# Mutating a nanobody against a Methylobacterium DUF6894 domain-containing protein

Target sequence: MPRYFFDTNDGLDFRDHIGCEFRDQAALRRGALKAITGLLAAGSEKCDSYSVVLQVRDEQDETIFVIRSVCQIDIQDKF

Starting nanobody, numbered sequentially along the chain: QVQLVESGGGLVQPGRSLRLSCAASGYPLRLISTAWYRQAPGKQRELVASISQFDQINYADSVKGRFTISRDNGKNTVYLQMNSLKPEDTAVYYCNVGGYSYWGQGTQVTVSS

Predicted starting complex, target first:
């Protein structure tokens, strides 16, 4: 199966040299979305505004796509 | 900042077992890949085993069937169970998080009679 590398910046910069295998593009997209969602959830536990960037590279070190995400929590007065 | 602390190395006879631990602080290991590398004197550092945030596991051919990587997300710790140790397994073992981004100080494993 093809191998892909998930570089992330959530305030810390990680360059992935291990990678993960995905059967097809749909599986890759689901994996990337799951990864960035997990990062947003963990970071947003302590911050009302949190951003994460995830870059997916292939085995030729070429970027396939980038996901940029932000979580914003707006607290209402009575909460 | 991410900090990694390896432990569990030592001197053992061939055929014996050791369990290495890598305790992480400053980042949850369930969200990123972790790997064990080793470096013998005069040799290049080599990948031994890896576990991804998707629980995909890979081993170097030289350790397949003898070594097992696992992760305990509650303790934020990755383990390397090393069975049937051989003199060729003698090396400093390093824990790595996020590819080449963060490394531990290493733990020495020596297998000799």
């Amino acid at each position: 199966m093809p191998r892909y590398f998930f570089d992330t910046n959530d305030g810390l910069d990680f360059r992935d040299h291990i990678g993960c295998e995905f059967r097809d593009q749909a599986a890759l997209r689901r994996g990337a979305l799951k990864a960035i969602t997990g990062l947003l959830a963990a970071g947003s536990e302590k911050c009302d505004s949190y951003s994460v960037v995830l870059q997916v590279r292939d085995e030729q070190d070429e970027t396939i796509f980038v996901i940029r995400s932000v979580c914003q929590i707006d607290i209402q007065d009575k909460f | 900042q991410v900090q990694l602390v390896e432990s569990g190395g030592g001197l053992v006879q061939p055929g014996r077992s050791l369990r290495l631990s890598c305790a992480a602080s400053g980042y949850p290991l369930r969200l990123i890949s972790t790997a064990w590398y080793r470096q013998a004197p005069g040799k290049q550092r080599e990948l031994v085993a890896s576990i991804s945030q998707f629980d995909q596991i890979n081993y170097a051919d030289s350790v397949k069937g003898r070594f097992t990587i696992s992760r305990d997300n509650g303790k934020n710790t990755v383990y390397l169970q090393m069975n049937s140790l051989k003199p060729e397994d003698t090396a400093v073992y390093y824990c790595n998080v996020g590819g080449y981004s963060y490394w531990g100080q290493g733990t020495q494993v020596t297998v000799s009679s």

All structures and binding changes described here were predicted by computation, and none was observed experimentally.

## 1. N to S at position 58

With N to S applied at position 58 in CDR2, predicted binding was essentially maintained. The binder's N58 had hydrogen-bonded to target R3, whereas the shorter serine made no lasting contact. That bond apparently contributed little. The starting design remained the template.

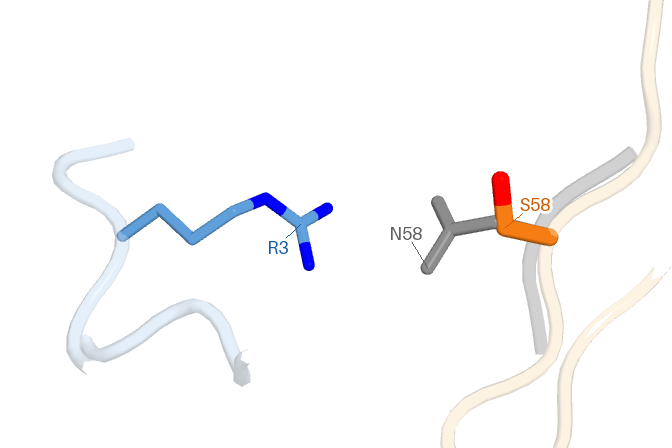
N to S at position 58 near target R3, with the old side chain gray, the new one orange and target residues blue. Throughout, dashed lines are the polar contacts of just the one model drawn; the text counts only contacts that most of the models share.

## 2. L to W at position 31 and V to I at position 97

L to W at position 31 (CDR1), together with V to I at position 97 (CDR3), strengthened predicted binding. Leucine had rested on G38 and L39 of the target helix, and the broader tryptophan also covered K34 and A35. Isoleucine packed against target F14, which valine had only grazed.

Binder Y27 and F54 also reached target L39 and A35, respectively, although binder R30 came near the like-charged target K34 and the bond to target R3 disappeared. Greater nonpolar coverage probably explained the gain, but neither mutation could be credited alone. This mutant became the template.

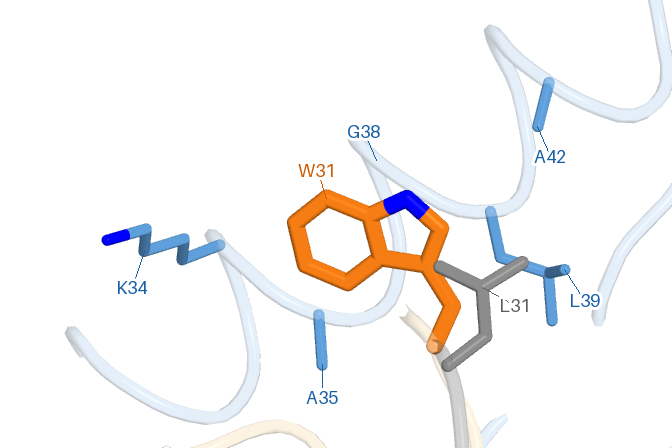
L to W at position 31, with target K34, A35, G38, L39 and A42.

## 3. S to Y at position 101

The mutant with S to Y at position 101 in CDR3 kept roughly the template's predicted strength. Serine had brushed target D13 and F14, and tyrosine lay against D13. A ring resting on a charged loop residue presumably buried little useful surface. The template was unchanged.

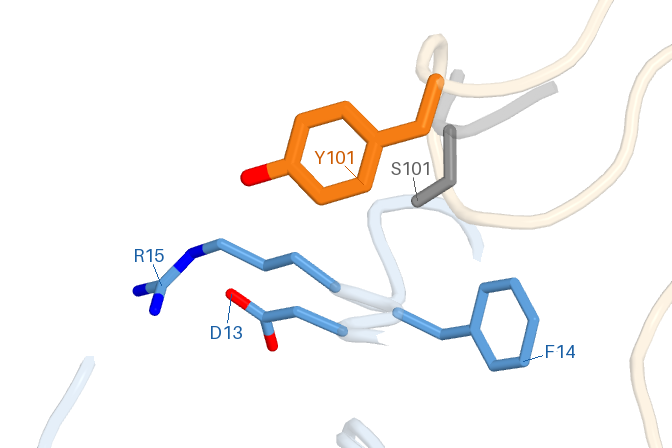
S to Y at position 101, with target D13, F14 and R15.

## 4. Y to W at position 27 and Y to H at position 100

Y to W at position 27 (CDR1), combined with Y to H at position 100 (CDR3), appeared to impair modelled binding. Binder Y27 had hydrogen-bonded to target D10 and packed against D10, L12, F14 and L39. Tryptophan, lacking the hydroxyl, lost the bond and the L12 contact. Histidine only skimmed target H17, where tyrosine had packed.

New contacts from binder V2 to target F14 and binder S33 to target I18 did not compensate. This pair alone could not show which mutation was responsible, and both were dropped.

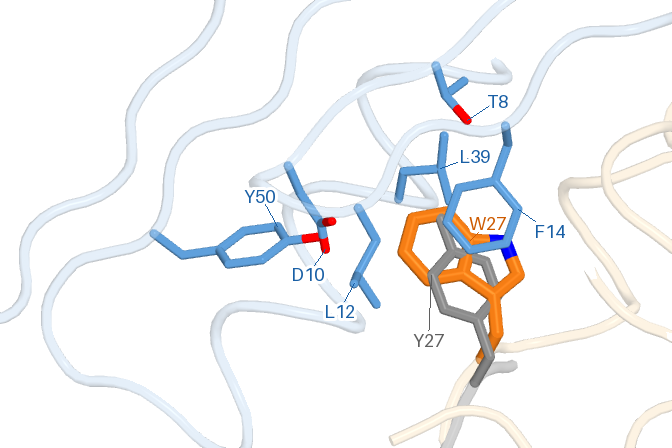
Y to W at position 27, with target residues including D10, L12, F14 and L39.

## 5. G to Y at position 98

With G to Y at position 98 in CDR3, binding was predicted to be reduced. Glycine had made only slight contact with target F14 and R15, while tyrosine packed on D16 and I18. Binder P28 and L47 gained contacts too, but binder Y100 left target H17 and binder Y102 left target F14. The large ring may have forced an awkward fit against the target loop. The template was retained.

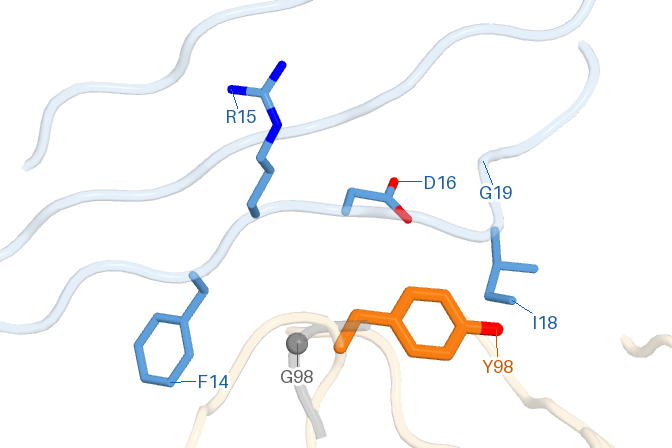
G to Y at position 98, with target F14, R15, D16, I18 and G19.

## 6. F to K at position 54

The CDR2 mutation F to K at position 54 severely weakened predicted binding. Phenylalanine had occupied a largely nonpolar patch formed by the target's strand residue F6, loop residues C20 and F22, and helix residues G31 and A35. With lysine, the complex could not be modelled reliably, so its contacts were uncertain. A flexible, charged chain was probably a poor substitute for the ring, and it was discarded.

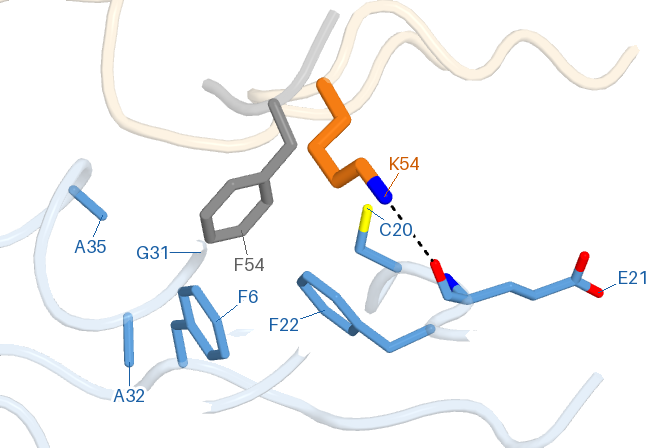
F to K at position 54, with target residues including F6, C20, F22, G31 and A35.

## 7. F to S at position 54

The mutant with F to S at position 54 lost predicted strength against the template. Serine retained only faint contact with target C20 and F22, leaving most of the patch uncovered. Binder S33, Y37 and Q53 picked up contacts with target I18, H17 and F6, respectively, but these apparently could not replace the ring. Phenylalanine stayed.

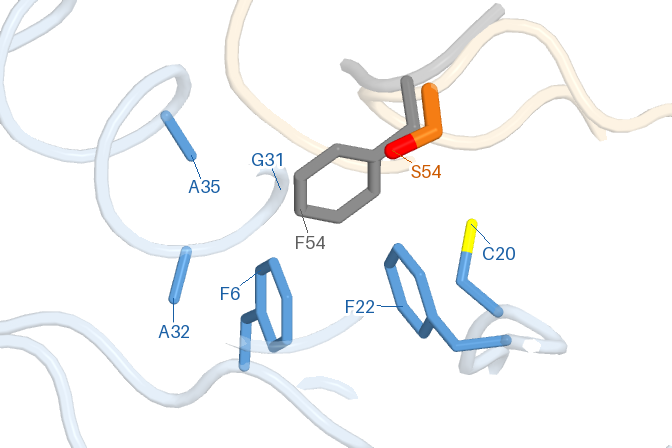
F to S at position 54, with target residues including F6, C20, F22, G31 and A35.

## 8. G to R at position 98

G to R at position 98 appeared to impair modelled binding greatly. Arginine packed against target F14, which glycine had scarcely reached. That contact did not explain the loss, though a long, charged side chain may have been hard to accommodate beside the loop carrying target R15. The mutation was dropped.

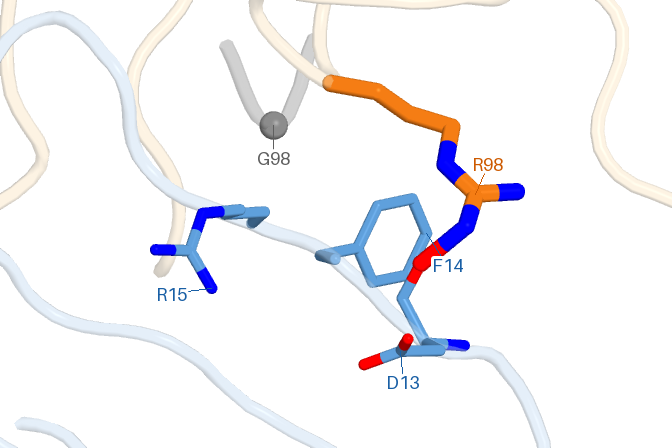
G to R at position 98, with target D13, F14 and R15.

## 9. Y to H at position 100

With Y to H alone at position 100, predicted binding held about level. Histidine packed against target H17 as tyrosine had, so the smaller ring seemed adequate. By inference, the loss in mutant 4 came mainly from replacing binder Y27, or from the combination. The template kept Y100.

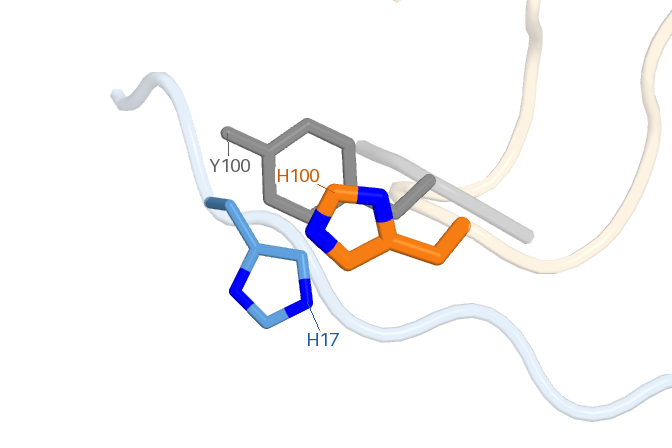
Y to H at position 100, with target H17.

## 10. F to G at position 54

In CDR2, F to G at position 54 sharply weakened predicted binding. Of the ring's contacts, only a trace at target C20 remained. Binder S33 gained contacts with target D16 and I18, and binder S52 with target C20, but binder Y27 lost its hydrogen bond to target D10. All three replacements at position 54 thus suggested that its aromatic ring anchored the interface. The template was unchanged.

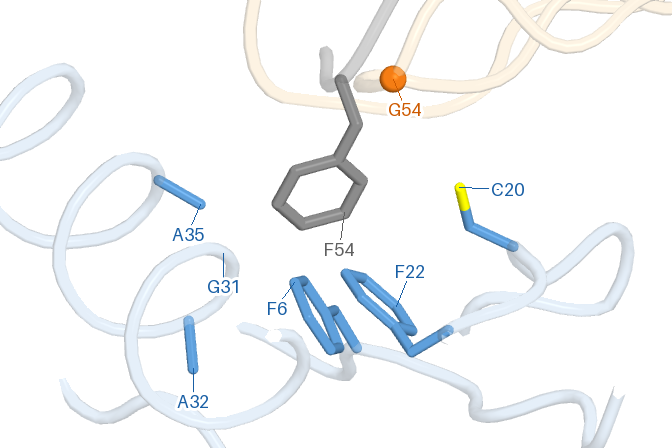
F to G at position 54, with target residues including F6, C20, F22, G31 and A35.

## 11. S to H at position 33

The mutant with S to H at position 33 in CDR1 gained predicted strength over the template. Serine had made no consistent target contact, whereas histidine packed against target I18. The ring probably bridged a gap and covered this nonpolar loop residue without disturbing other contacts. This mutant became the template.

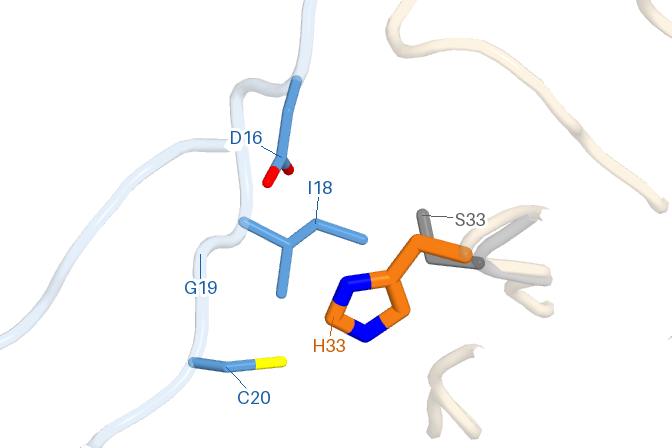
S to H at position 33, with target D16, I18, G19 and C20.

## 12. Y to K at position 100

Y to K at position 100 appeared to have little effect on modelled binding. Lysine gave up the tyrosine's packing on target H17 and found no stable partner. Together with the histidine result, this suggested that the contact was dispensable. The mutation was not carried forward.

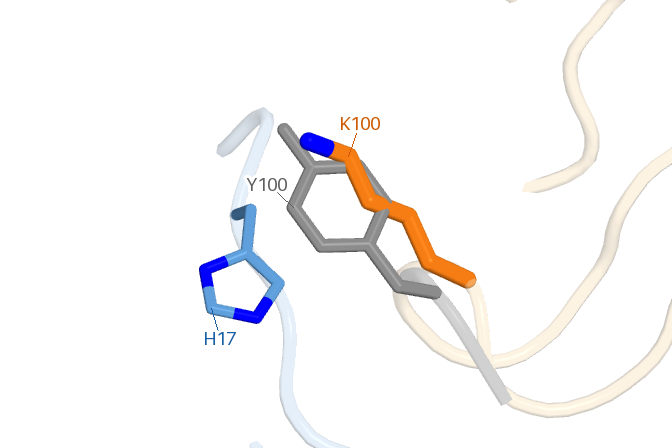
Y to K at position 100, with target H17.

## 13. G to Y at position 98

With G to Y at position 98, now on the template containing H33, predicted binding was greatly reduced. Unlike glycine, tyrosine packed along target R15, D16, H17 and I18. Binder I32 and Q56 gained packing on target T8 and E21, and binder Y100 moved from target H17 to F14.

However, binder G99 lost its backbone hydrogen bond to target R15, and binder Y102 left target F14. The bulky ring may have displaced CDR3 despite its many contacts. The template was retained.

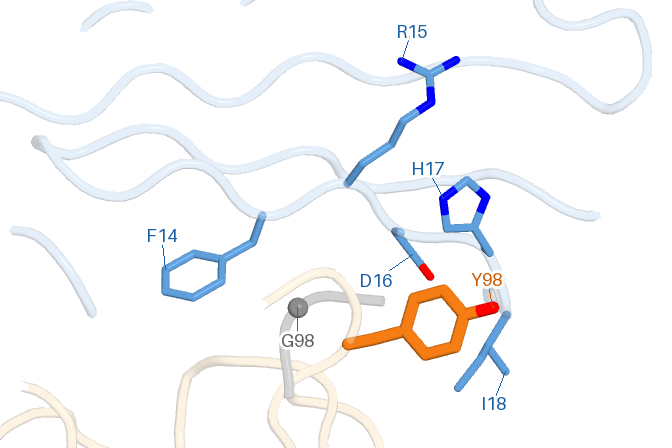
G to Y at position 98, with target F14, R15, D16, H17 and I18.

## 14. G to V at position 98

The CDR3 mutation G to V at position 98 strengthened predicted binding. Where glycine had skimmed target F14 and R15, valine packed on D16, H17 and I18. Framework residue Y37 of the binder formed a hydrogen bond to target H17, and binder I32 and Q56 packed on target T8 and E21.

Binder S50 left target I18, binder Y100 left target H17, and binder G99 again lost its backbone bond to target R15. Losing that bond therefore could not alone explain mutant 13. More likely, compact valine filled a space too tight for tyrosine or arginine. This mutant became the template.

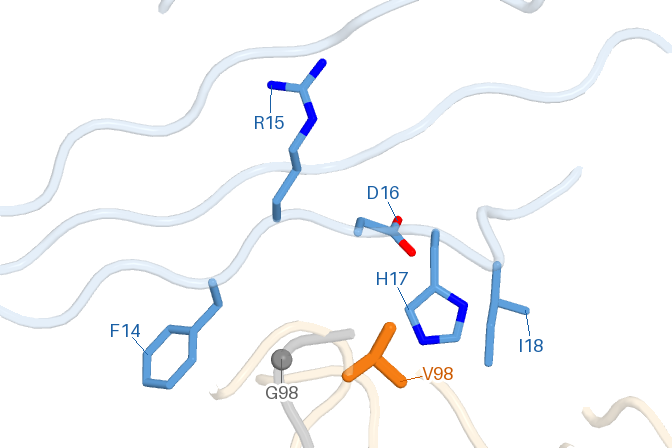
G to V at position 98, with target F14, R15, D16, H17 and I18.

## 15. G to V at position 99

The mutant with G to V at position 99 in CDR3 lost much of the template's predicted strength. Glycine had lain lightly against target D13, F14, R15 and H17. Valine packed on R15 and H17, while binder I32 lost target T8. This position may have needed glycine's small size or backbone freedom. The mutation was dropped.

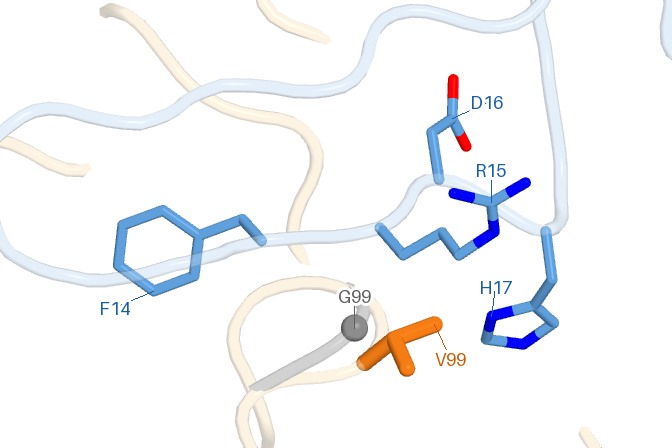
G to V at position 99, with target F14, R15, D16 and H17.

## 16. W to Y at position 31 and G to I at position 99

W to Y at position 31, combined with G to I at position 99, appeared to impair modelled binding severely. Tyrosine kept target G38 and L39 and reached A42, but gave up K34 and A35. Isoleucine packed on target R15 and H17. Binder S50 regained target I18, while binder I32 again lost target T8.

The resemblance to mutant 15 suggested that position 99 could account for the loss, leaving the effect of binder Y31 unresolved. Neither mutation was kept.

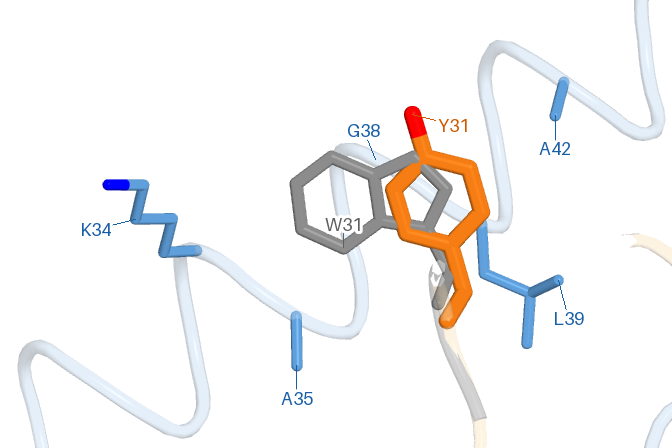
W to Y at position 31, with target K34, A35, G38, L39 and A42.

## 17. G to N at position 99

With G to N at position 99, predicted binding fell steeply. Asparagine packed on target R15, and binder Y37 lost its hydrogen bond to target H17. Since polar and nonpolar replacements both fared badly, the likely problem was having a side chain there at all. The template kept glycine.

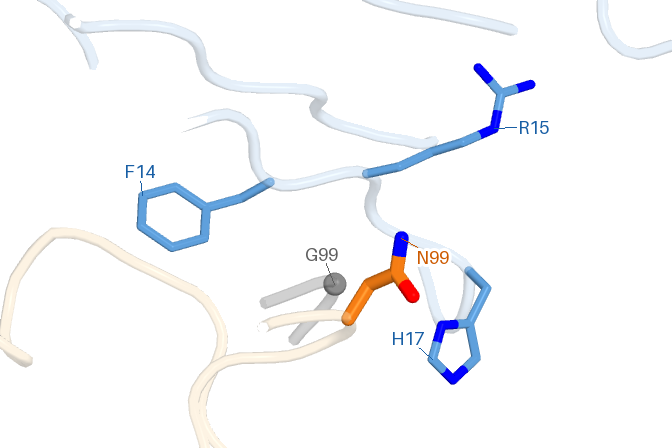
G to N at position 99, with target F14, R15 and H17.

## The final design

Mutant 14 was the best overall, with a confidently modelled interface and much stronger predicted binding than the start. It carried L to W at position 31, S to H at position 33, V to I at position 97 and G to V at position 98.

Final sequence: QVQLVESGGGLVQPGRSLRLSCAASGYPLRWIHTAWYRQAPGKQRELVASISQFDQINYADSVKGRFTISRDNGKNTVYLQMNSLKPEDTAVYYCNIVGYSYWGQGTQVTVSS

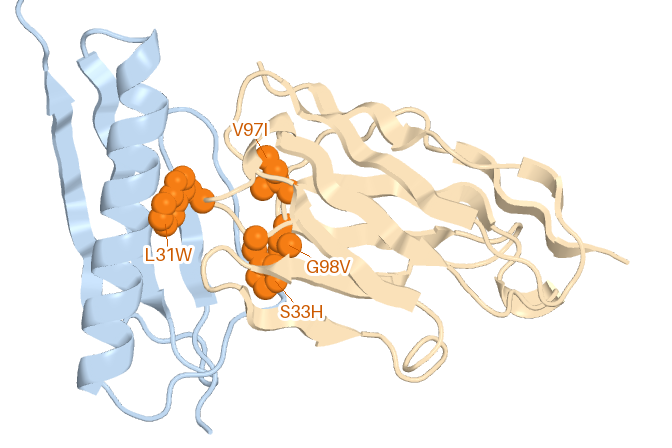
The final complex, with the target pale blue, the binder pale orange and side chains that differ from the start as orange spheres.

## What the target wanted from a binder

The predictions favored well-fitted rings and compact nonpolar side chains. Binder F54 had the clearest support, covering target F6, C20, F22, G31 and A35. Binder Y27 probably mattered as well, pairing a hydrogen bond to target D10 with nonpolar packing. Binder W31 on the target helix and I97 on target F14 were favored as a pair.

Around target I18, the predictions preferred histidine at binder position 33 and valine at 98, followed by glycine at 99. Positions 58, 100 and 101 tolerated the replacements tried. The changes to avoid were small or charged residues at 54, bulky ones at 98 and added side chains at 99, even when they brought new contacts.